The target is an HMA domain-containing protein from Bacteroidota: MELLLFRTDIKSKKKVKSLKPTFNNHSEIIKWSIDLEDIDNVLRIEATKKLSEEDVIKLVQLKGFYIKILPD

The starting nanobody, numbered sequentially rather than by an antibody scheme, is: DVQLQESGGGLVQAGGSLRLSCAASGSLSSDAILGWWRQAPGKEREFVARITRTGNLALADSVKGRFTISIDSAENTLALQMNRLKPEDTAVYYCFAQDDDEYWGQGTQVTVSS

All structures and outcomes here are computed predictions, and none has been measured in an experiment.

## Round 1: F96→E

With F96→E in CDR3, the nanobody is predicted to bind worse than the reference, the best design so far, which is currently the starting sequence. F96 lies against target K31, and with glutamate there the complex cannot be modelled reliably. An acid seems a natural partner for lysine, but the ring may be more useful as a surface for lysine's hydrocarbon stem.

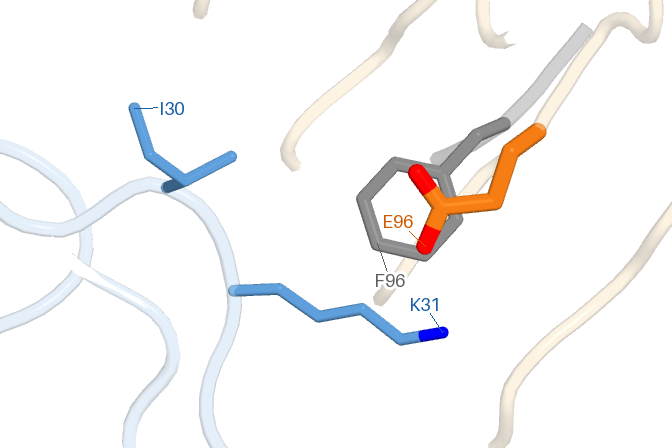
F96→E near target I30 and K31, with the old side chain in gray, the new one in orange and target residues in blue. Each close-up shows one of several predicted models, with close polar atoms joined by dashes; the description keeps to bonds found in a majority of the models.

## Round 2: D31→Y

The CDR1 mutation D31→Y leaves predicted binding about the same. D31 forms a salt bridge with target K20 and a backbone hydrogen bond to target N24, whereas tyrosine finds no lasting partner. Nanobody S29 and I33 lose their contacts too, and W37 shifts from target M1 to I30. These changes do not explain why the losses cost so little. The reference stays.

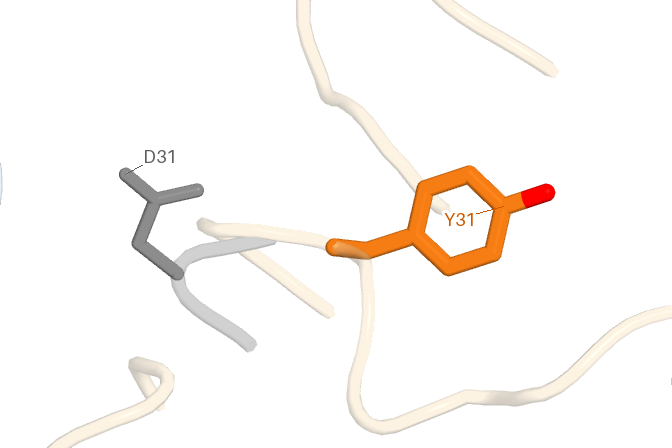
D31→Y, with the old binder laid onto the new pose and no target residue close enough to draw.

## Round 3: F96→Y

F96→Y makes no real difference to predicted binding. Tyrosine rests against target K31 as phenylalanine does, and nanobody D31 picks up a contact with target P21. The shared ring appears to be what matters, so F96 remains.

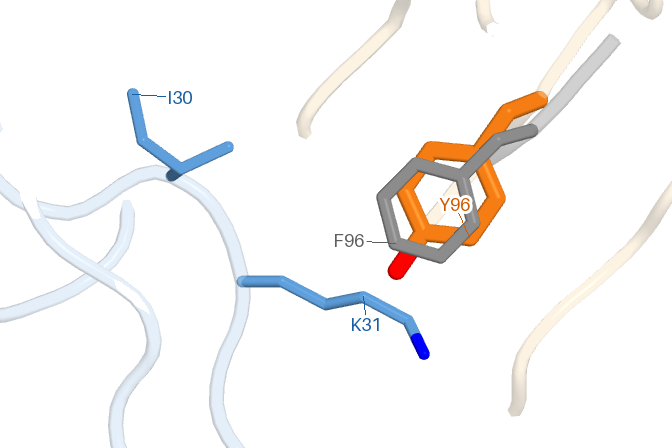
F96→Y beside target I30 and K31.

## Round 4: D99→S

Predicted binding is reduced by D99→S in CDR3. The aspartate forms a salt bridge with K20 on a target helix, and the serine variant has no dependable placement on the target. Serine is short and neutral, so the lost charge pairing is a likely cause.

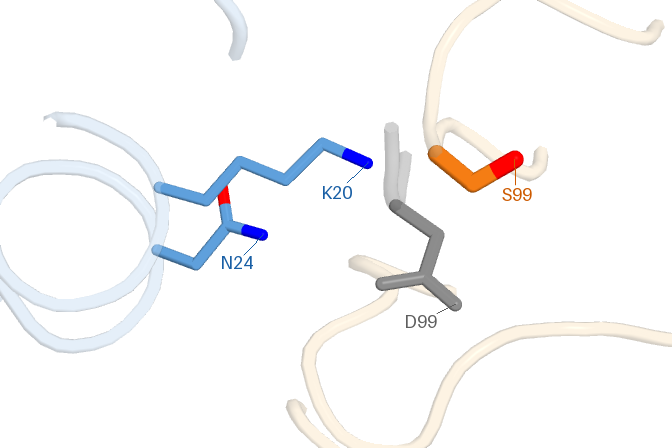
D99→S beside target K20 and N24.

## Round 5: S29→E

After S29→E in CDR1, predicted binding is unchanged. Serine's hydrogen bond to target K20 gives way to a glancing contact, and nanobody E102 no longer lies against target K31. A nearby acid does not automatically make a salt bridge, and this one is not kept.

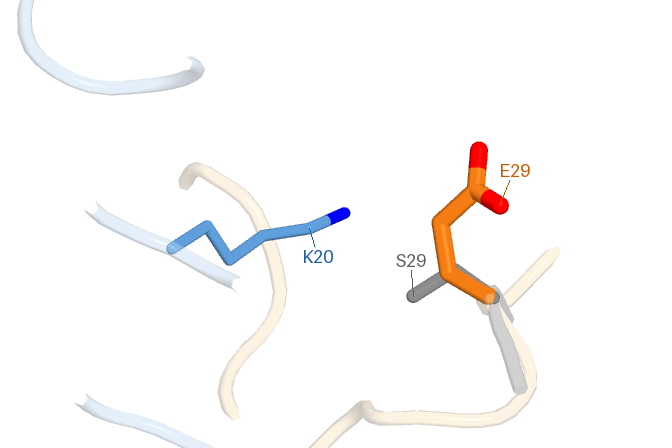
S29→E beside target K20.

## Round 6: Q98→Y

The Q98→Y variant is predicted to bind worse. In CDR3, Q98 sits against W32 on a target strand. A ring might seem a good match for tryptophan, yet no trustworthy complex emerges, perhaps because tyrosine is too bulky or rigid for this spot.

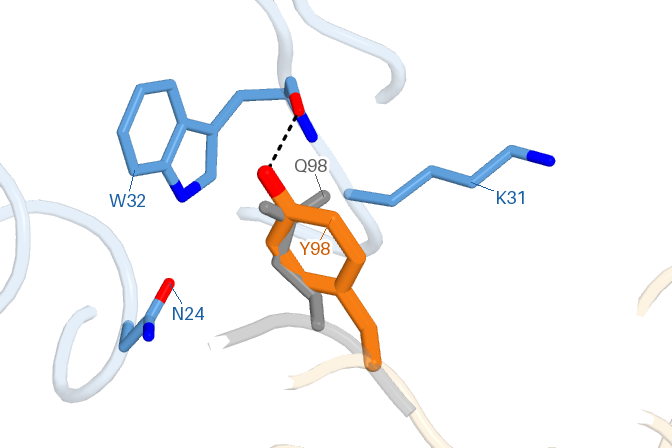
Q98→Y with target N24, K31 and W32.

## Round 7: Q98→N

Q98→N also reduces predicted binding. Asparagine keeps the amide but is one carbon shorter, and again the nanobody's placement becomes uncertain. The fit against target W32 may depend on glutamine's reach as well as its chemistry, and Q98 stays.

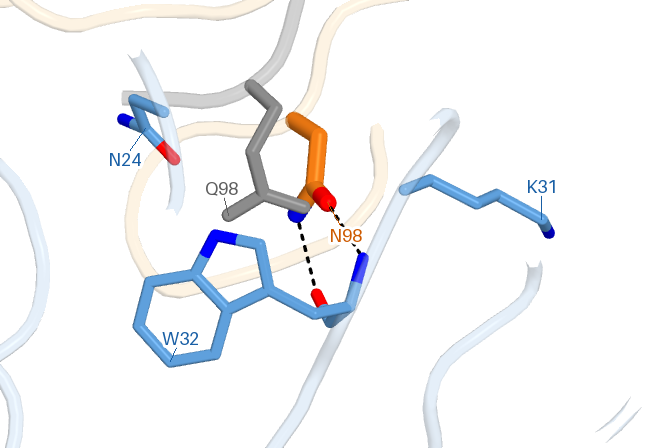
Q98→N with target N24, K31 and W32.

## Round 8: R50→H

With R50→H in CDR2, predicted binding holds steady. Arginine hydrogen-bonds to the backbone of target loop residues H26 and I29 and touches target I30, while histidine keeps only the I30 contact. Nanobody D31 also loses its salt bridge to target K20, and N56 its contact with target S27. These interactions seem dispensable here, but with no gain, R50 is retained.

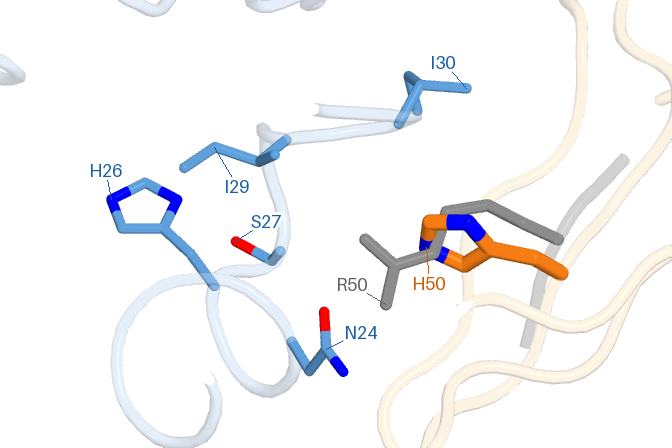
R50→H with target N24, H26, S27, I29 and I30.

## Round 9: D99→E

D99→E improves predicted binding. Glutamate preserves the salt bridge to target K20 and adds a backbone hydrogen bond to target N24. Meanwhile, nanobody D100 gives up its own bridge to K20, and W37 gains contact with target I30.

Together with the serine result, this suggests that position 99 needs an acid, and that a longer one lets the loop settle better against the helix. This design becomes the reference.

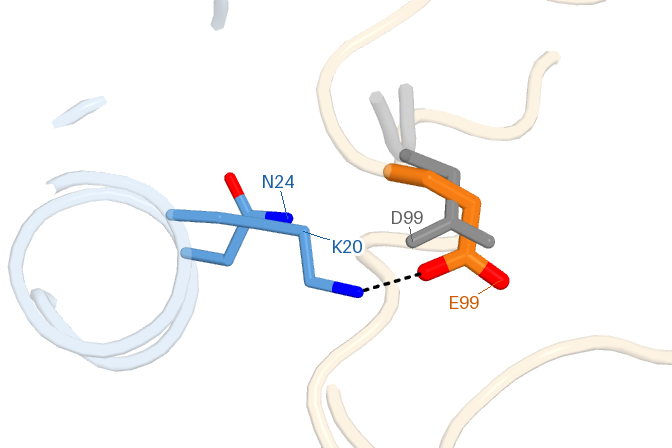
D99→E beside target K20 and N24.

## Round 10: E102→Q

Adding E102→Q in CDR3 gives a design predicted to bind much better. E102 lies along target K31 and forms a salt bridge with it. Glutamine instead hydrogen-bonds to the backbone of target W32, and nanobody D31 makes closer contact with target N24.

The two side chains are nearly the same size, but an amide can donate hydrogen bonds and a carboxylate cannot. An exposed salt bridge is often worth little in water, so a bond to the strand's backbone may be the better trade. The reference now carries D99→E/E102→Q.

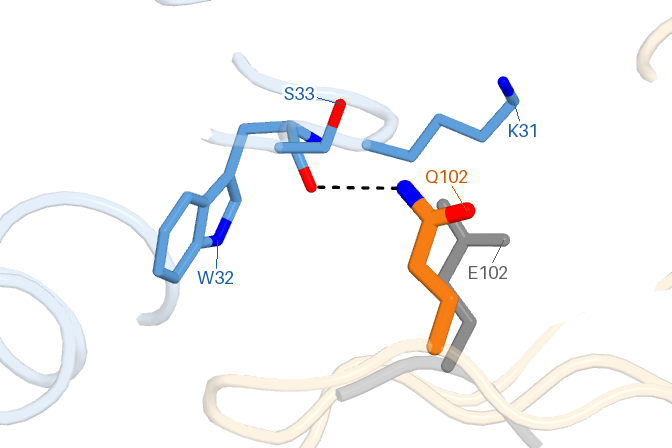
E102→Q with target K31, W32 and S33.

## Round 11: F96→G

Predicted binding falls sharply with F96→G. Glycine removes the side chain that meets target K31, and no reliable complex is found. It may also loosen the base of CDR3. With tyrosine tolerated and glutamate not, this position appears to need a ring, and F96 stays.

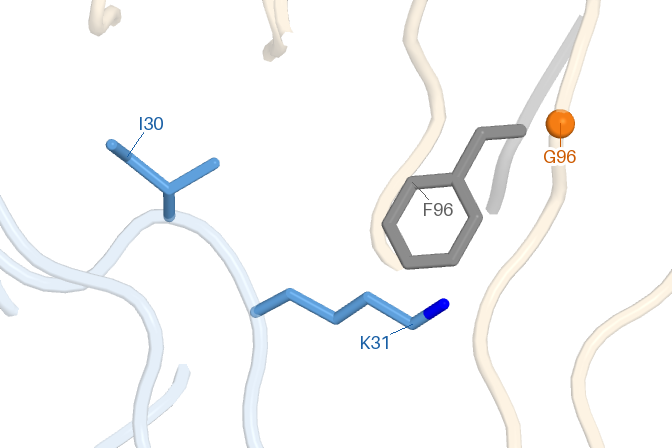
F96→G near target I30 and K31.

## Round 12: I33→A

The CDR1 mutation I33→A is predicted to bind better. Alanine still touches target N24, as isoleucine does, and the differences appear around it. Nanobody D31 moves its close contact from target N24 to K20, Q102 comes to lie against target K31, and R50 loses touch with target I30.

A smaller side chain may give the helix room to seat more comfortably, though the contacts do not establish this. The reference becomes I33→A/D99→E/E102→Q.

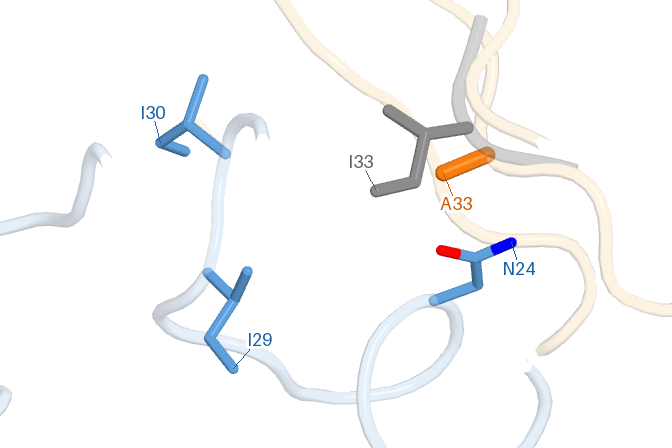
I33→A with target N24, I29 and I30.

## Round 13: D31→Y

On this reference, D31→Y greatly reduces predicted binding. D31 now lies against target K20 and P21, with a salt bridge to K20 and a backbone hydrogen bond to target N24. With tyrosine, the complex cannot be placed with any certainty.

The same mutation is neutral in round 2, so its effect depends on the rest of the design. A more closely seated CDR1 may no longer have room for the ring. D31 is kept.

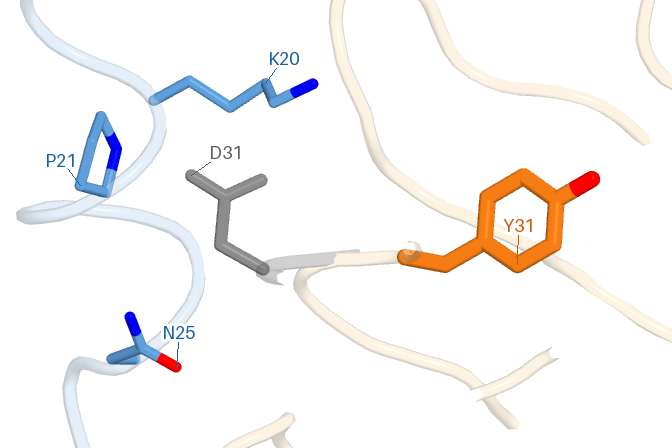
D31→Y near target K20, P21 and N25, with the variant laid onto the earlier design's pose.

## Round 14: D100→R

D100→R in CDR3 is predicted to bind far worse. In the current reference, D100 forms a salt bridge with target K13 and touches target K17. Arginine contacts target K13 and V16 but brings a positive charge close to K13. Nanobody E99 loses its backbone hydrogen bond to target N24, while N56 gains a bond to the backbone of target N25. Repulsion from the lysine-rich helix is the likely problem, and the mutation is dropped.

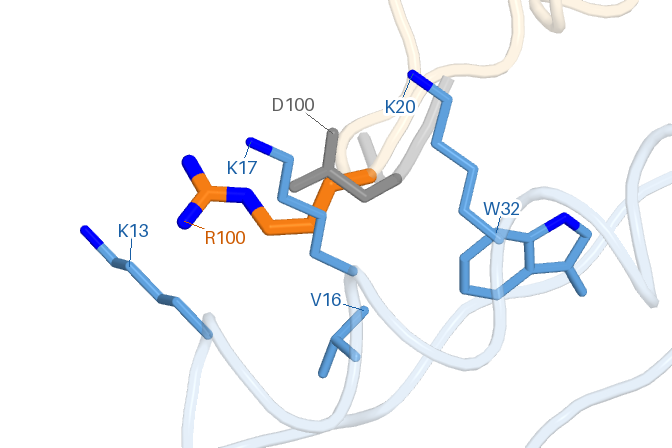
D100→R with target K13, V16, K17, K20 and W32.

## Round 15: Q98→K

With Q98→K, predicted binding is greatly reduced. By now Q98 spans helix and strand, making a backbone hydrogen bond to target N24 while resting against target W32 and bonding to its backbone. The lysine variant docks differently, with K98 touching target N24 and bonding to the backbone of target I29. Since a larger, a shorter and a charged replacement all fare worse, glutamine's combination of length and amide seems important, and it stays.

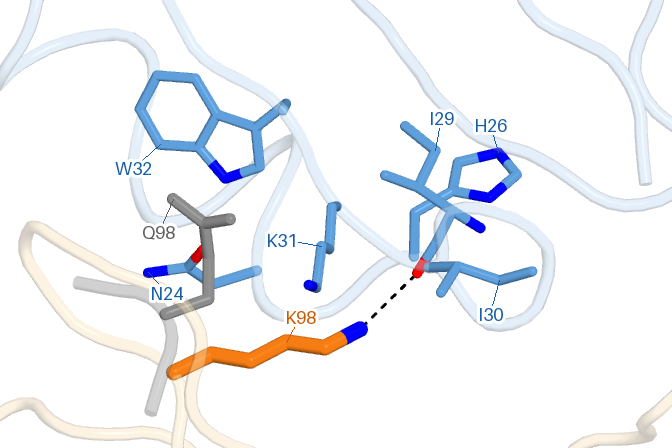
Q98→K with target N24, H26, I29, I30, K31 and W32.

## Round 16: D31→S

D31→S leaves predicted binding essentially unchanged. Serine keeps the backbone hydrogen bond to target N24 but gives up the salt bridge and the contacts with target K20 and P21. The charge therefore looks optional, which points to bulk as the trouble with tyrosine in round 13. The reference keeps D31.

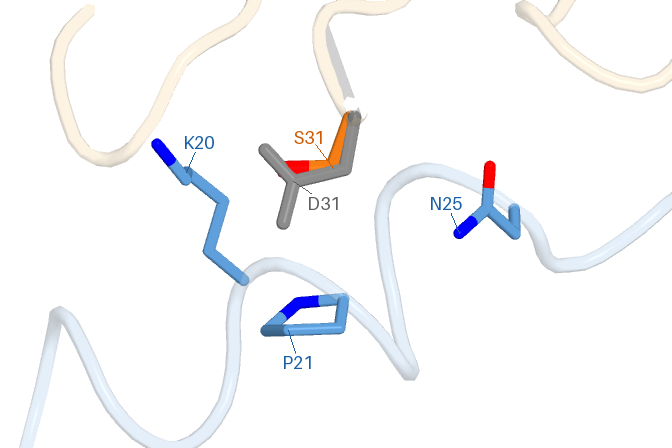
D31→S with target K20, P21 and N25.

## Round 17: D100→W

Predicted binding is about the same with D100→W. Tryptophan cannot form the salt bridge to target K13, but it spreads across target K13, V16 and K17, which may compensate. Because so large a residue is tolerated, arginine's penalty probably comes from charge rather than size. D100 is retained.

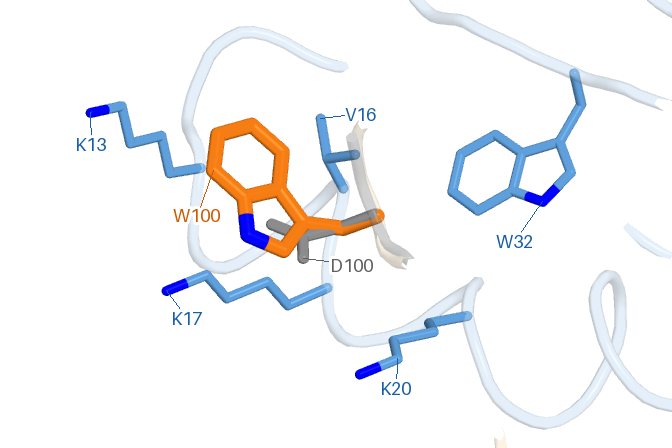
D100→W with target K13, V16, K17, K20 and W32.

## The final design

The best design carries I33→A/D99→E/E102→Q. Its interface is modelled with confidence, and it is predicted to bind much better than the starting nanobody.

Its sequence is: DVQLQESGGGLVQAGGSLRLSCAASGSLSSDAALGWWRQAPGKEREFVARITRTGNLALADSVKGRFTISIDSAENTLALQMNRLKPEDTAVYYCFAQEDDQYWGQGTQVTVSS

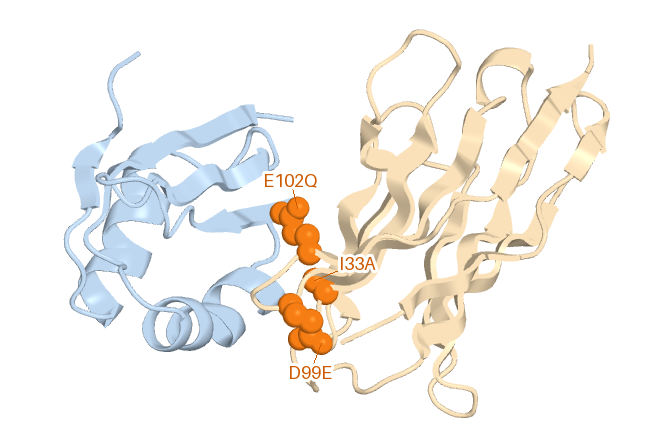
The final complex, with the target in pale blue, the nanobody in pale orange and the side chains that differ from the start as orange spheres.

## What this target wants

The predictions favor a binder whose CDR3 engages both the target's lysine-rich helix and the strand carrying K31 and W32. On the strand side, they favor an aromatic ring at nanobody position 96 against target K31, and glutamines at 98 and 102 that hydrogen-bond to the W32 backbone. On the helix side, they favor glutamate at nanobody position 99 for target K20, and a small residue at 33 beside target N24.

Other nanobody positions allow more freedom. Position 31 accepts aspartate or serine, position 100 accepts aspartate or tryptophan, and the mutations tried at 29 and 50 change little. Framework residues W37, F47 and W104 contact target M1, I30 and K31 between them, but their importance is untested.

In the nanobody, the predictions argue against removing the ring at 96 or the acid at 99, replacing Q98, placing a positive charge at 100, or adding bulk at 31 once the other mutations are in place. Nor do they reward an acid beside every lysine: near target K31, a ring and a neutral amide both do better than glutamate.